Researcher: How does an antibody grip a surface where acidic side chains, which favor water, lie among exposed hydrophobic ones? That is the problem posed by this site on a TNase-like domain-containing protein from Alphaproteobacteria.

The target sequence is: MAACSAERDIGPEPVTEIVWFDGDSGAINGVDFRLADVDAPETGPLKSRGGAQCENERARGFAAKKFMMDATSSASIRITQSIGADRYDREIIRIEVNGEDLAQLGVSAGHLAPWPHRGSKALKAKPDWCK

The starting antibody Fv is: VH: EVQLQESGPSLVKPSQTLSLTCSVTGDSVTRDSWSWIRKFPGNKLEYMGYIHESGSTYYHPSLKSRISITRDTSKNQYYLQLNSVTTEDTATYYCARQTLDYWGQGTSVTVSS VL: DIVLTQSPATLSVTPGDSVSLSCRASQSVNDKLHWYQQKSHESPRLLIKYASTLESGIPSRFSGSGSGTDFTLSINSVETEDFGMYFCQQRFRGPLTFGGGTKLEIK

Folding the sequences together gives this model.
Amino acid sequence: MAACSAERDIGPEPVTEIVWFDGDSGAINGVDFRLADVDAPETGPLKSRGGAQCENERARGFAAKKFMMDATSSASIRITQSIGADRYDREIIRIEVNGEDLAQLGVSAGHLAPWPHRGSKALKAKPDWCK
Amino acid sequence: EVQLQESGPSLVKPSQTLSLTCSVTGDSVTRDSWSWIRKFPGNKLEYMGYIHESGSTYYHPSLKSRISITRDTSKNQYYLQLNSVTTEDTATYYCARQTLDYWGQGTSVTVSS
Amino acid sequence: DIVLTQSPATLSVTPGDSVSLSCRASQSVNDKLHWYQQKSHESPRLLIKYASTLESGIPSRFSGSGSGTDFTLSINSVETEDFGMYFCQQRFRGPLTFGGGTKLEIK
């Protein structure tokens, strides 16, 4: 048995609705997801658990969220991979928008940063959005 | 210990707006996601939607045109508003944490002229 | 929408019997299938999450099994407090849906 059986390719699947929570997470028809192997700046209040570490991070987080909303609002959207759930019960996925990988579009636009993982283990430090 | 309690009217007339409140203790409405579920006569359960800790919402497609879920962090409450009700909206309404591990007691709502 | 079909609709048993309740999905939901109990005049209670993981505080006589489309809730040696409704729910693909329920009643 492979170490990660949850990486089965579920194939391209048309998506009718996405609700974005921030730049790397949202819900598809009520099922929470997180984009695989990227990080977005946090949008939460600076003094909250899991919130932004600075005002610049928070502002960048809202810009990333807007980018994702705009990128998916009038586009052909497909879930191209589902890797499994994380400890917060979110499905870890890859998404294509008009045939291009959304996470890569976000990185190229400066709204996301690569944050590769092997299973639950991060392969490098979480990006610093306050520098 | 997380506790949820629904409150609101038990009788609503057709075409009016159903408004319900869920009061939460033992957790913060901004640290988790919070759902509304209803149970029709005949034991059919429907997941109506939720408000995510970010403030974003998800709604069941059949309700999207007339449902609203909001919250008030100062009161630690979240709300259901269902517009233009009909007798088909007669149900017991539950608030629950989004993972459905904590539920309120439920409140019975009848839509009748 | 993913339809969850529970069978039987009603199951009449004597305390001490062991029983199995079925939930069948119209398409695969992997292990994203959860079980709830609702006793008369109570709110639902989460029993099993992810097909087979027993929720904290639930008696060990309850167990769940299955994956994909066919799921089973088992109760080993039914006790009088176990009578009521049992619902399955899928959280694999929206909209989130519940089964129609199985009523477990005393014979």

Modeller: All the structures and binding effects we discuss come from computation, not from measurement. H: and L: mark the binder's heavy and light chains, numbered sequentially along each, and target residues have no prefix. At the start, the heavy chain's CDR-H2 covers Phe21, on a strand, and the loop at Asn29 and Gly30, while the light chain reaches Glu13 and Asp89.

Researcher: What does H:Tyr58 to Phe do in CDR-H2?

Modeller: It is predicted to weaken binding. The tyrosine rests against Asn29 and Gly30 and hydrogen bonds to the Asn29 backbone. Phenylalanine has no hydroxyl for that bond and adds no surface in return, which may be why the complex cannot be modelled reliably.

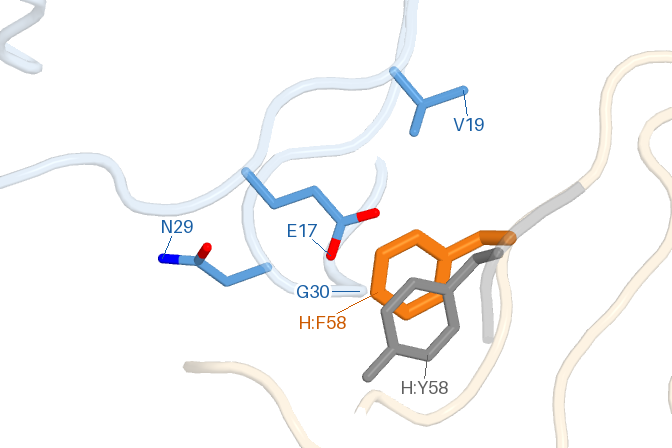
H:Tyr58 to Phe near Asn29 and Gly30, with the old side chain gray, the new one orange and target residues blue. Throughout, dashed lines are the polar contacts of just the one model drawn; some don't hold up in repeat predictions, and the text doesn't count them.

Researcher: And H:Thr57 to Ile together with H:Tyr58 to Asn?

Modeller: That candidate scores far below the starting design. H:Thr57 only grazes Val19, whereas H:Tyr58 covers the loop, and the variant has no dependable placement. Losing the ring is a plausible cause, but the two substitutions cannot be separated.

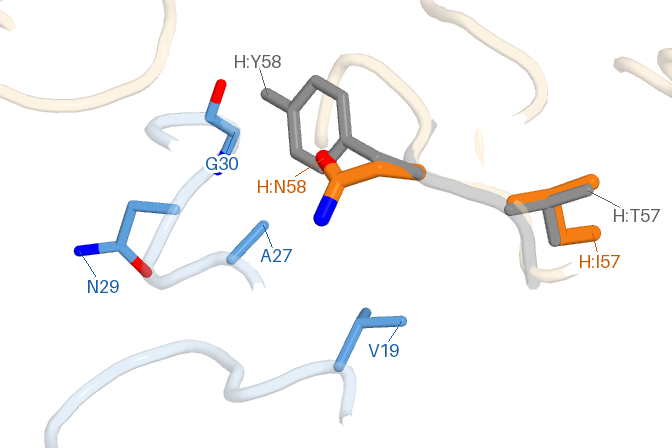
H:Thr57 to Ile and H:Tyr58 to Asn, with Val19, Asn29 and Gly30.

Researcher: What about H:Tyr58 to Trp?

Modeller: It outperforms the starting design in silico and becomes the incumbent. The backbone hydrogen bond goes, but tryptophan still lies against Asn29 and Gly30. Glycine leaves the backbone exposed, and a broader ring probably covers it well enough to repay the lost bond.

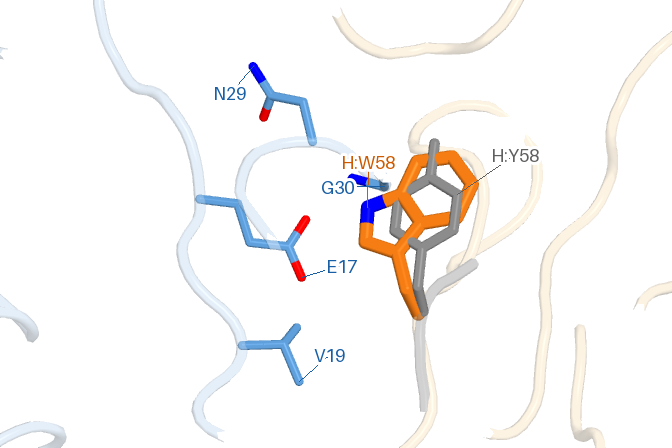
H:Tyr58 to Trp beside Asn29 and Gly30.

Researcher: Elsewhere in CDR-H2, how does H:Tyr50 to Asp fare?

Modeller: It is predicted to weaken binding greatly. The tyrosine contacts Phe21 and Gly30 and hydrogen bonds to Asp32. No trustworthy complex emerges with aspartate, which presumably gives up the ring contacts while bringing a negative charge near Asp32.

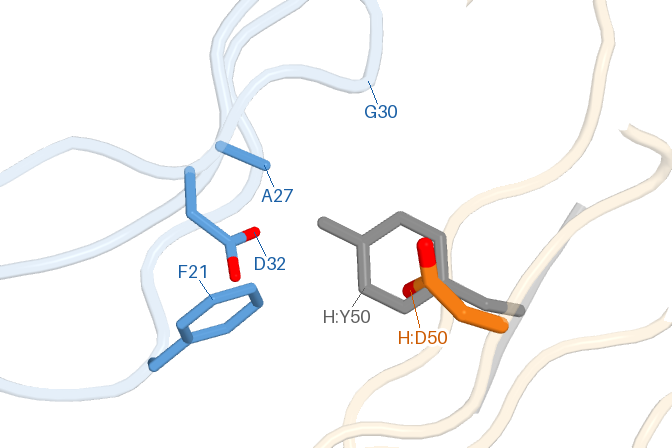
H:Tyr50 to Asp among Phe21, Gly30 and Asp32.

Researcher: And H:Tyr50 to Phe?

Modeller: This scores above the incumbent and is carried forward. The ring stays against Phe21 and Gly30 without the bond to Asp32. Elsewhere, H:Trp58 gains contact with Val19, and L:Arg93 settles against Glu13, renewing a salt bridge seen at the start. The ring seems to matter most, and the hydroxyl may cost more to strip of water than its bond returns.

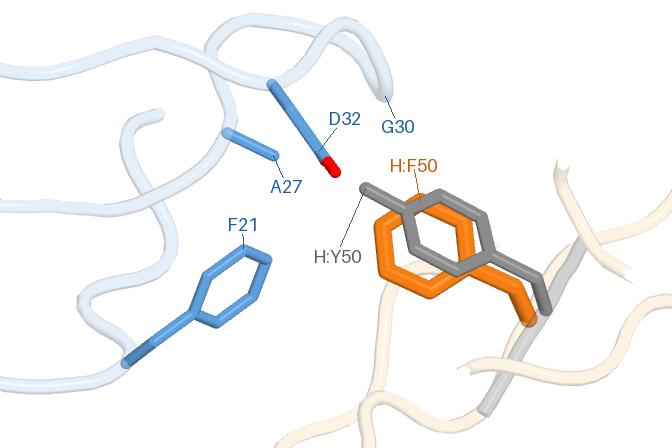
H:Tyr50 to Phe among Phe21, Gly30 and Asp32.

Researcher: Suppose we combine H:Thr57 to Asp, L:Arg93 to Lys and L:Gly94 to Leu.

Modeller: The combination underperforms badly in silico, and its position on the target is uncertain. In the incumbent, H:Thr57 brushes Val19, while in CDR-L3, L:Arg93 pairs with Glu13 and L:Gly94 skims Ile28, Asn29 and Val31. Leucine might crowd that surface, or lysine might reach Glu13 less well, but no single substitution can be blamed.

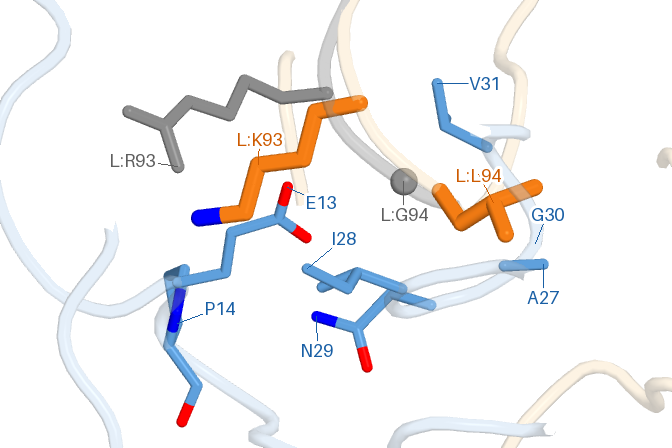
L:Arg93 to Lys and L:Gly94 to Leu, overlaid on the earlier design's pose near Glu13, Asn29 and Val31.

Researcher: What happens with H:Phe50 to Tyr, L:Asn30 to Ser and L:Arg91 to Val?

Modeller: Together they are predicted to weaken binding. Tyrosine recovers the bond to Asp32, and neither residue at L:30, in CDR-L1, holds a lasting contact. Valine at L:91, in CDR-L3, keeps the arginine's faint touch on Val31 but not on Asp89. L:Lys49 gains a salt bridge to Asp89, while H:Trp58 loses Val19 and L:Arg93 loses its bridge to Glu13. This agrees with the preference for phenylalanine at H:50, though the light-chain changes may contribute.

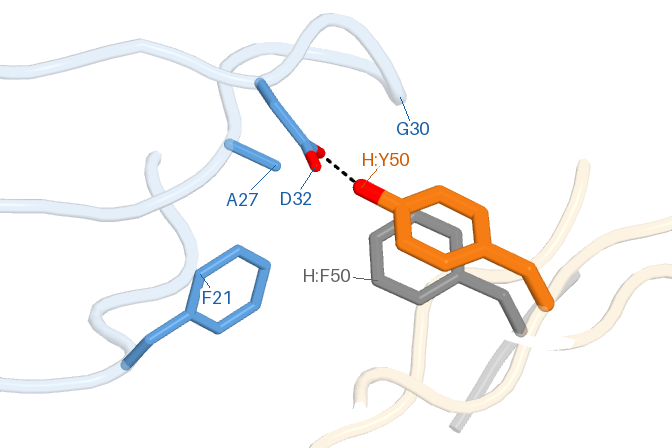
H:Phe50 to Tyr with Phe21, Gly30 and Asp32.

Researcher: How about H:Ser56 to Glu with H:Gln98 to Arg?

Modeller: The pair outperforms the incumbent in silico and replaces it. In CDR-H2, the serine contacts Phe21 and hydrogen bonds to the Trp20 backbone and to Lys65, on a helix. Glutamate gives up the Trp20 bond, but lies along Val19, Phe21 and Lys65 and forms a salt bridge with that lysine. In CDR-H3, arginine turns glutamine's hydrogen bond with Asp32 into a salt bridge and also bonds to the Gly30 backbone. Each new charge meets its opposite, which likely explains the gain, although their shares are unknown.

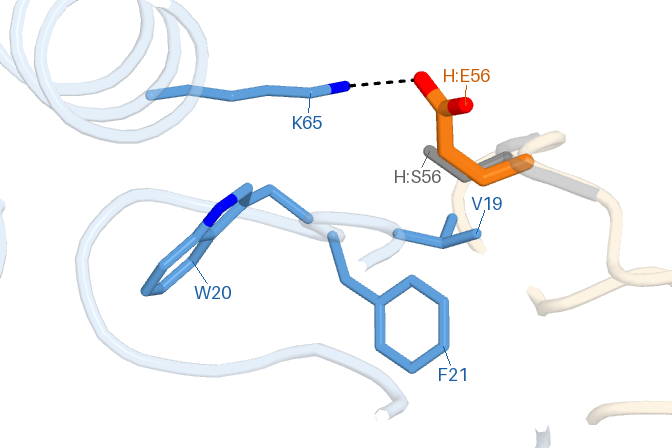
H:Ser56 to Glu with Val19, Trp20, Phe21 and Lys65.

Researcher: In CDR-L2, what does L:Tyr50 to Phe do?

Modeller: It scores about level with the incumbent, so tyrosine stays. The hydrogen bond to Asp89 gives way to simple contact between the ring and that residue, suggesting that the hydroxyl brings little net benefit.

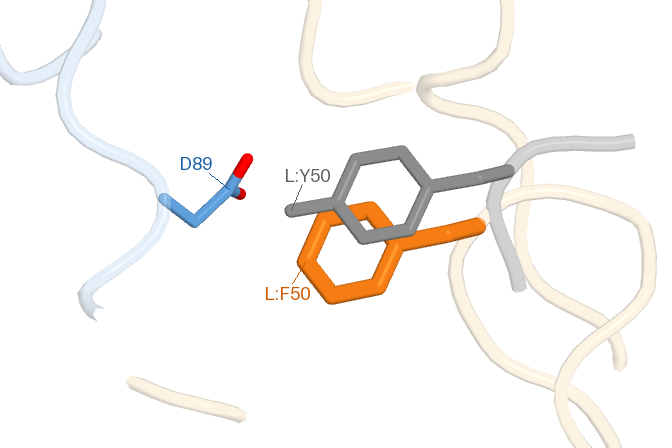
L:Tyr50 to Phe beside Asp89.

Researcher: What about L:Gly94 to Ser?

Modeller: Predicted binding weakens sharply. The glycine makes only glancing contact with Asn29 and Val31, yet with serine there is no credible docked arrangement. Those light contacts do not explain so large an effect. There may be no room for a side chain, or CDR-L3 may need a backbone shape that glycine adopts most easily.

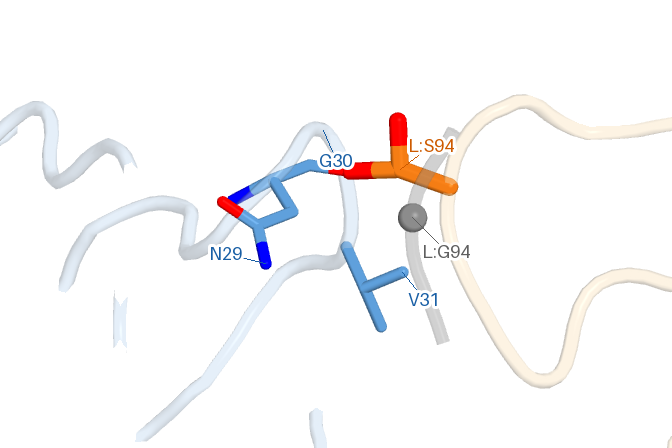
L:Gly94 to Ser near Asn29, Gly30 and Val31.

Researcher: And L:Gly94 to Asp?

Modeller: It also scores far below the incumbent, with the binder's placement unresolved. Aspartate adds bulk and charge where glycine skirts Asn29 and Val31. Since neutral serine fares poorly too, space or backbone shape is a likelier explanation than charge alone.

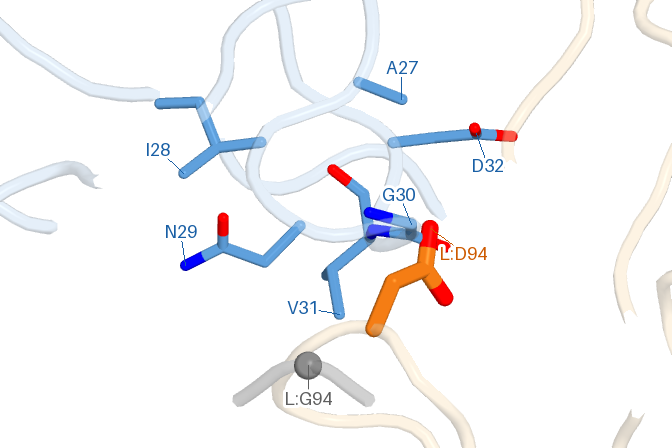
L:Gly94 to Asp, superimposed on the earlier design's pose by Asn29, Gly30 and Val31.

Researcher: How do H:Ser54 to Tyr, H:Thr57 to Phe and L:Gly94 to Leu fare together?

Modeller: They underperform by a wide margin in silico. The original residues lightly touch Phe21, Val19, and Asn29 and Val31, respectively, and their bulkier replacements yield no convincing complex. Losing the glycine could be enough, so this says little about the two CDR-H2 substitutions.

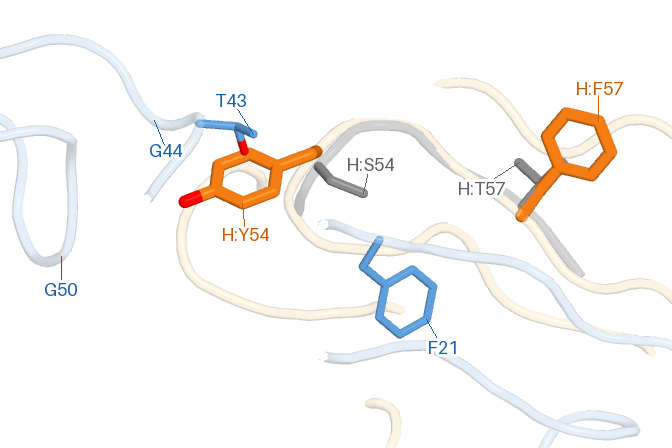
H:Ser54 to Tyr and H:Thr57 to Phe, laid over the earlier design's pose near Phe21, Thr43 and Gly44.

Researcher: What about L:Asn30 to Gln, L:Lys32 to Arg and L:Arg91 to Lys?

Modeller: This set is predicted to strengthen binding and becomes the incumbent. In CDR-L1, glutamine just reaches Ser82, where asparagine has no stable contact, and arginine keeps the lysine's salt bridge to Glu91 while adding contact with Gly84. At L:91, the arginine's salt bridge to Asp89, present by this stage, gives way to lysine's faint contacts with Val31, Asp89 and Glu91. The broader arginine at L:32 may fit this strand better, but the gain belongs to the set.

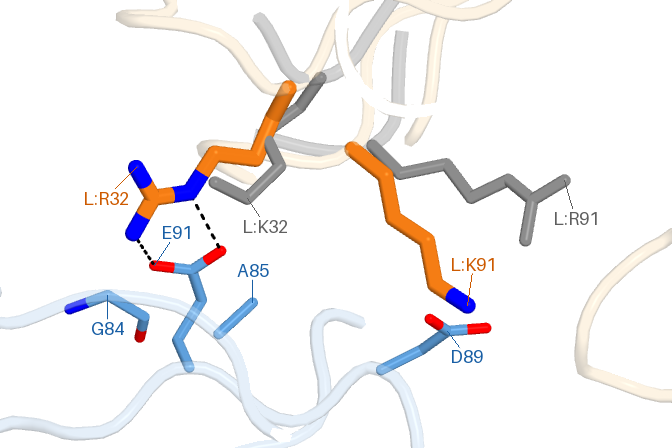
L:Lys32 to Arg and L:Arg91 to Lys, with Gly84, Asp89 and Glu91.

Researcher: And H:Trp58 to Tyr with L:Arg32 to Phe?

Modeller: That candidate scores below the incumbent. Tyrosine retains contact with Asn29 and Gly30 and restores the Asn29 backbone bond. Phenylalanine lies against Gly84, Ala85 and Glu91 but cannot keep the arginine's salt bridge, and L:Arg93 now pairs with Glu91. Either the smaller ring at H:58 or the lost charge at L:32 could account for the drop.

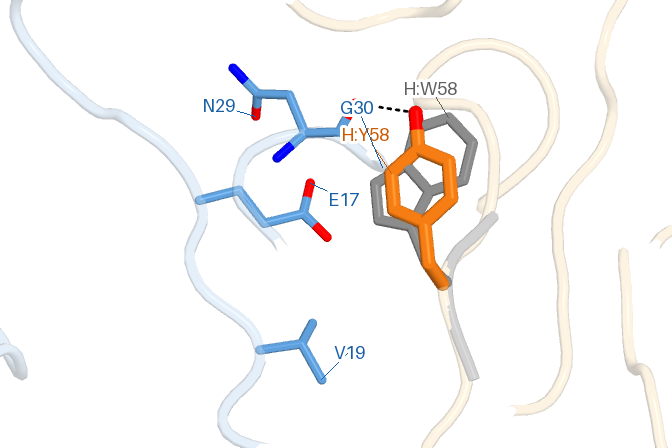
H:Trp58 to Tyr beside Asn29 and Gly30.

Researcher: Which design comes out best overall?

Modeller: The one carrying H:Phe50, H:Glu56, H:Trp58, H:Arg98, L:Gln30, L:Arg32 and L:Lys91. It scores far above the start, and its interface is modelled with confidence.

Its sequence is: VH: EVQLQESGPSLVKPSQTLSLTCSVTGDSVTRDSWSWIRKFPGNKLEYMGFIHESGETWYHPSLKSRISITRDTSKNQYYLQLNSVTTEDTATYYCARRTLDYWGQGTSVTVSS VL: DIVLTQSPATLSVTPGDSVSLSCRASQSVQDRLHWYQQKSHESPRLLIKYASTLESGIPSRFSGSGSGTDFTLSINSVETEDFGMYFCQQKFRGPLTFGGGTKLEIK

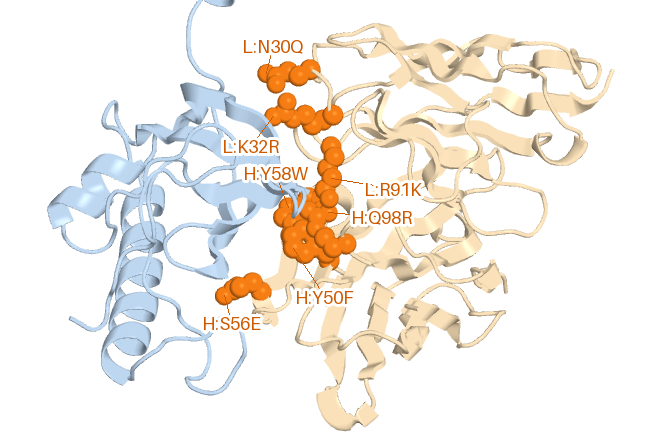
The whole final complex, with the target pale blue, the binder pale orange and side chains that differ from the start as orange spheres.

Researcher: So what does this target want from a binder?

Modeller: The predictions favor aromatic cover for Phe21 and the Asn29 and Gly30 loop: phenylalanine at H:50 and tryptophan at H:58, with H:His52 also against Phe21. Around that center they favor matched charges, with H:Glu56 facing Lys65, H:Arg98 facing Asp32 and L:Arg32 facing Glu91, though each arrives with other substitutions. L:Arg93 pairs with Glu13 and the framework's H:Lys64 with Glu17, while either tyrosine or phenylalanine suits L:50 beside Asp89. H:Arg31 remains near the like-charged Arg49, at an untested cost.

The predictions argue against aspartate at H:50, a smaller side chain at H:58, and replacing L:Gly94, where even serine is poorly tolerated. They also warn against keeping a hydrogen bond for its own sake, since the preferred rings at H:50 and H:58 each give one up.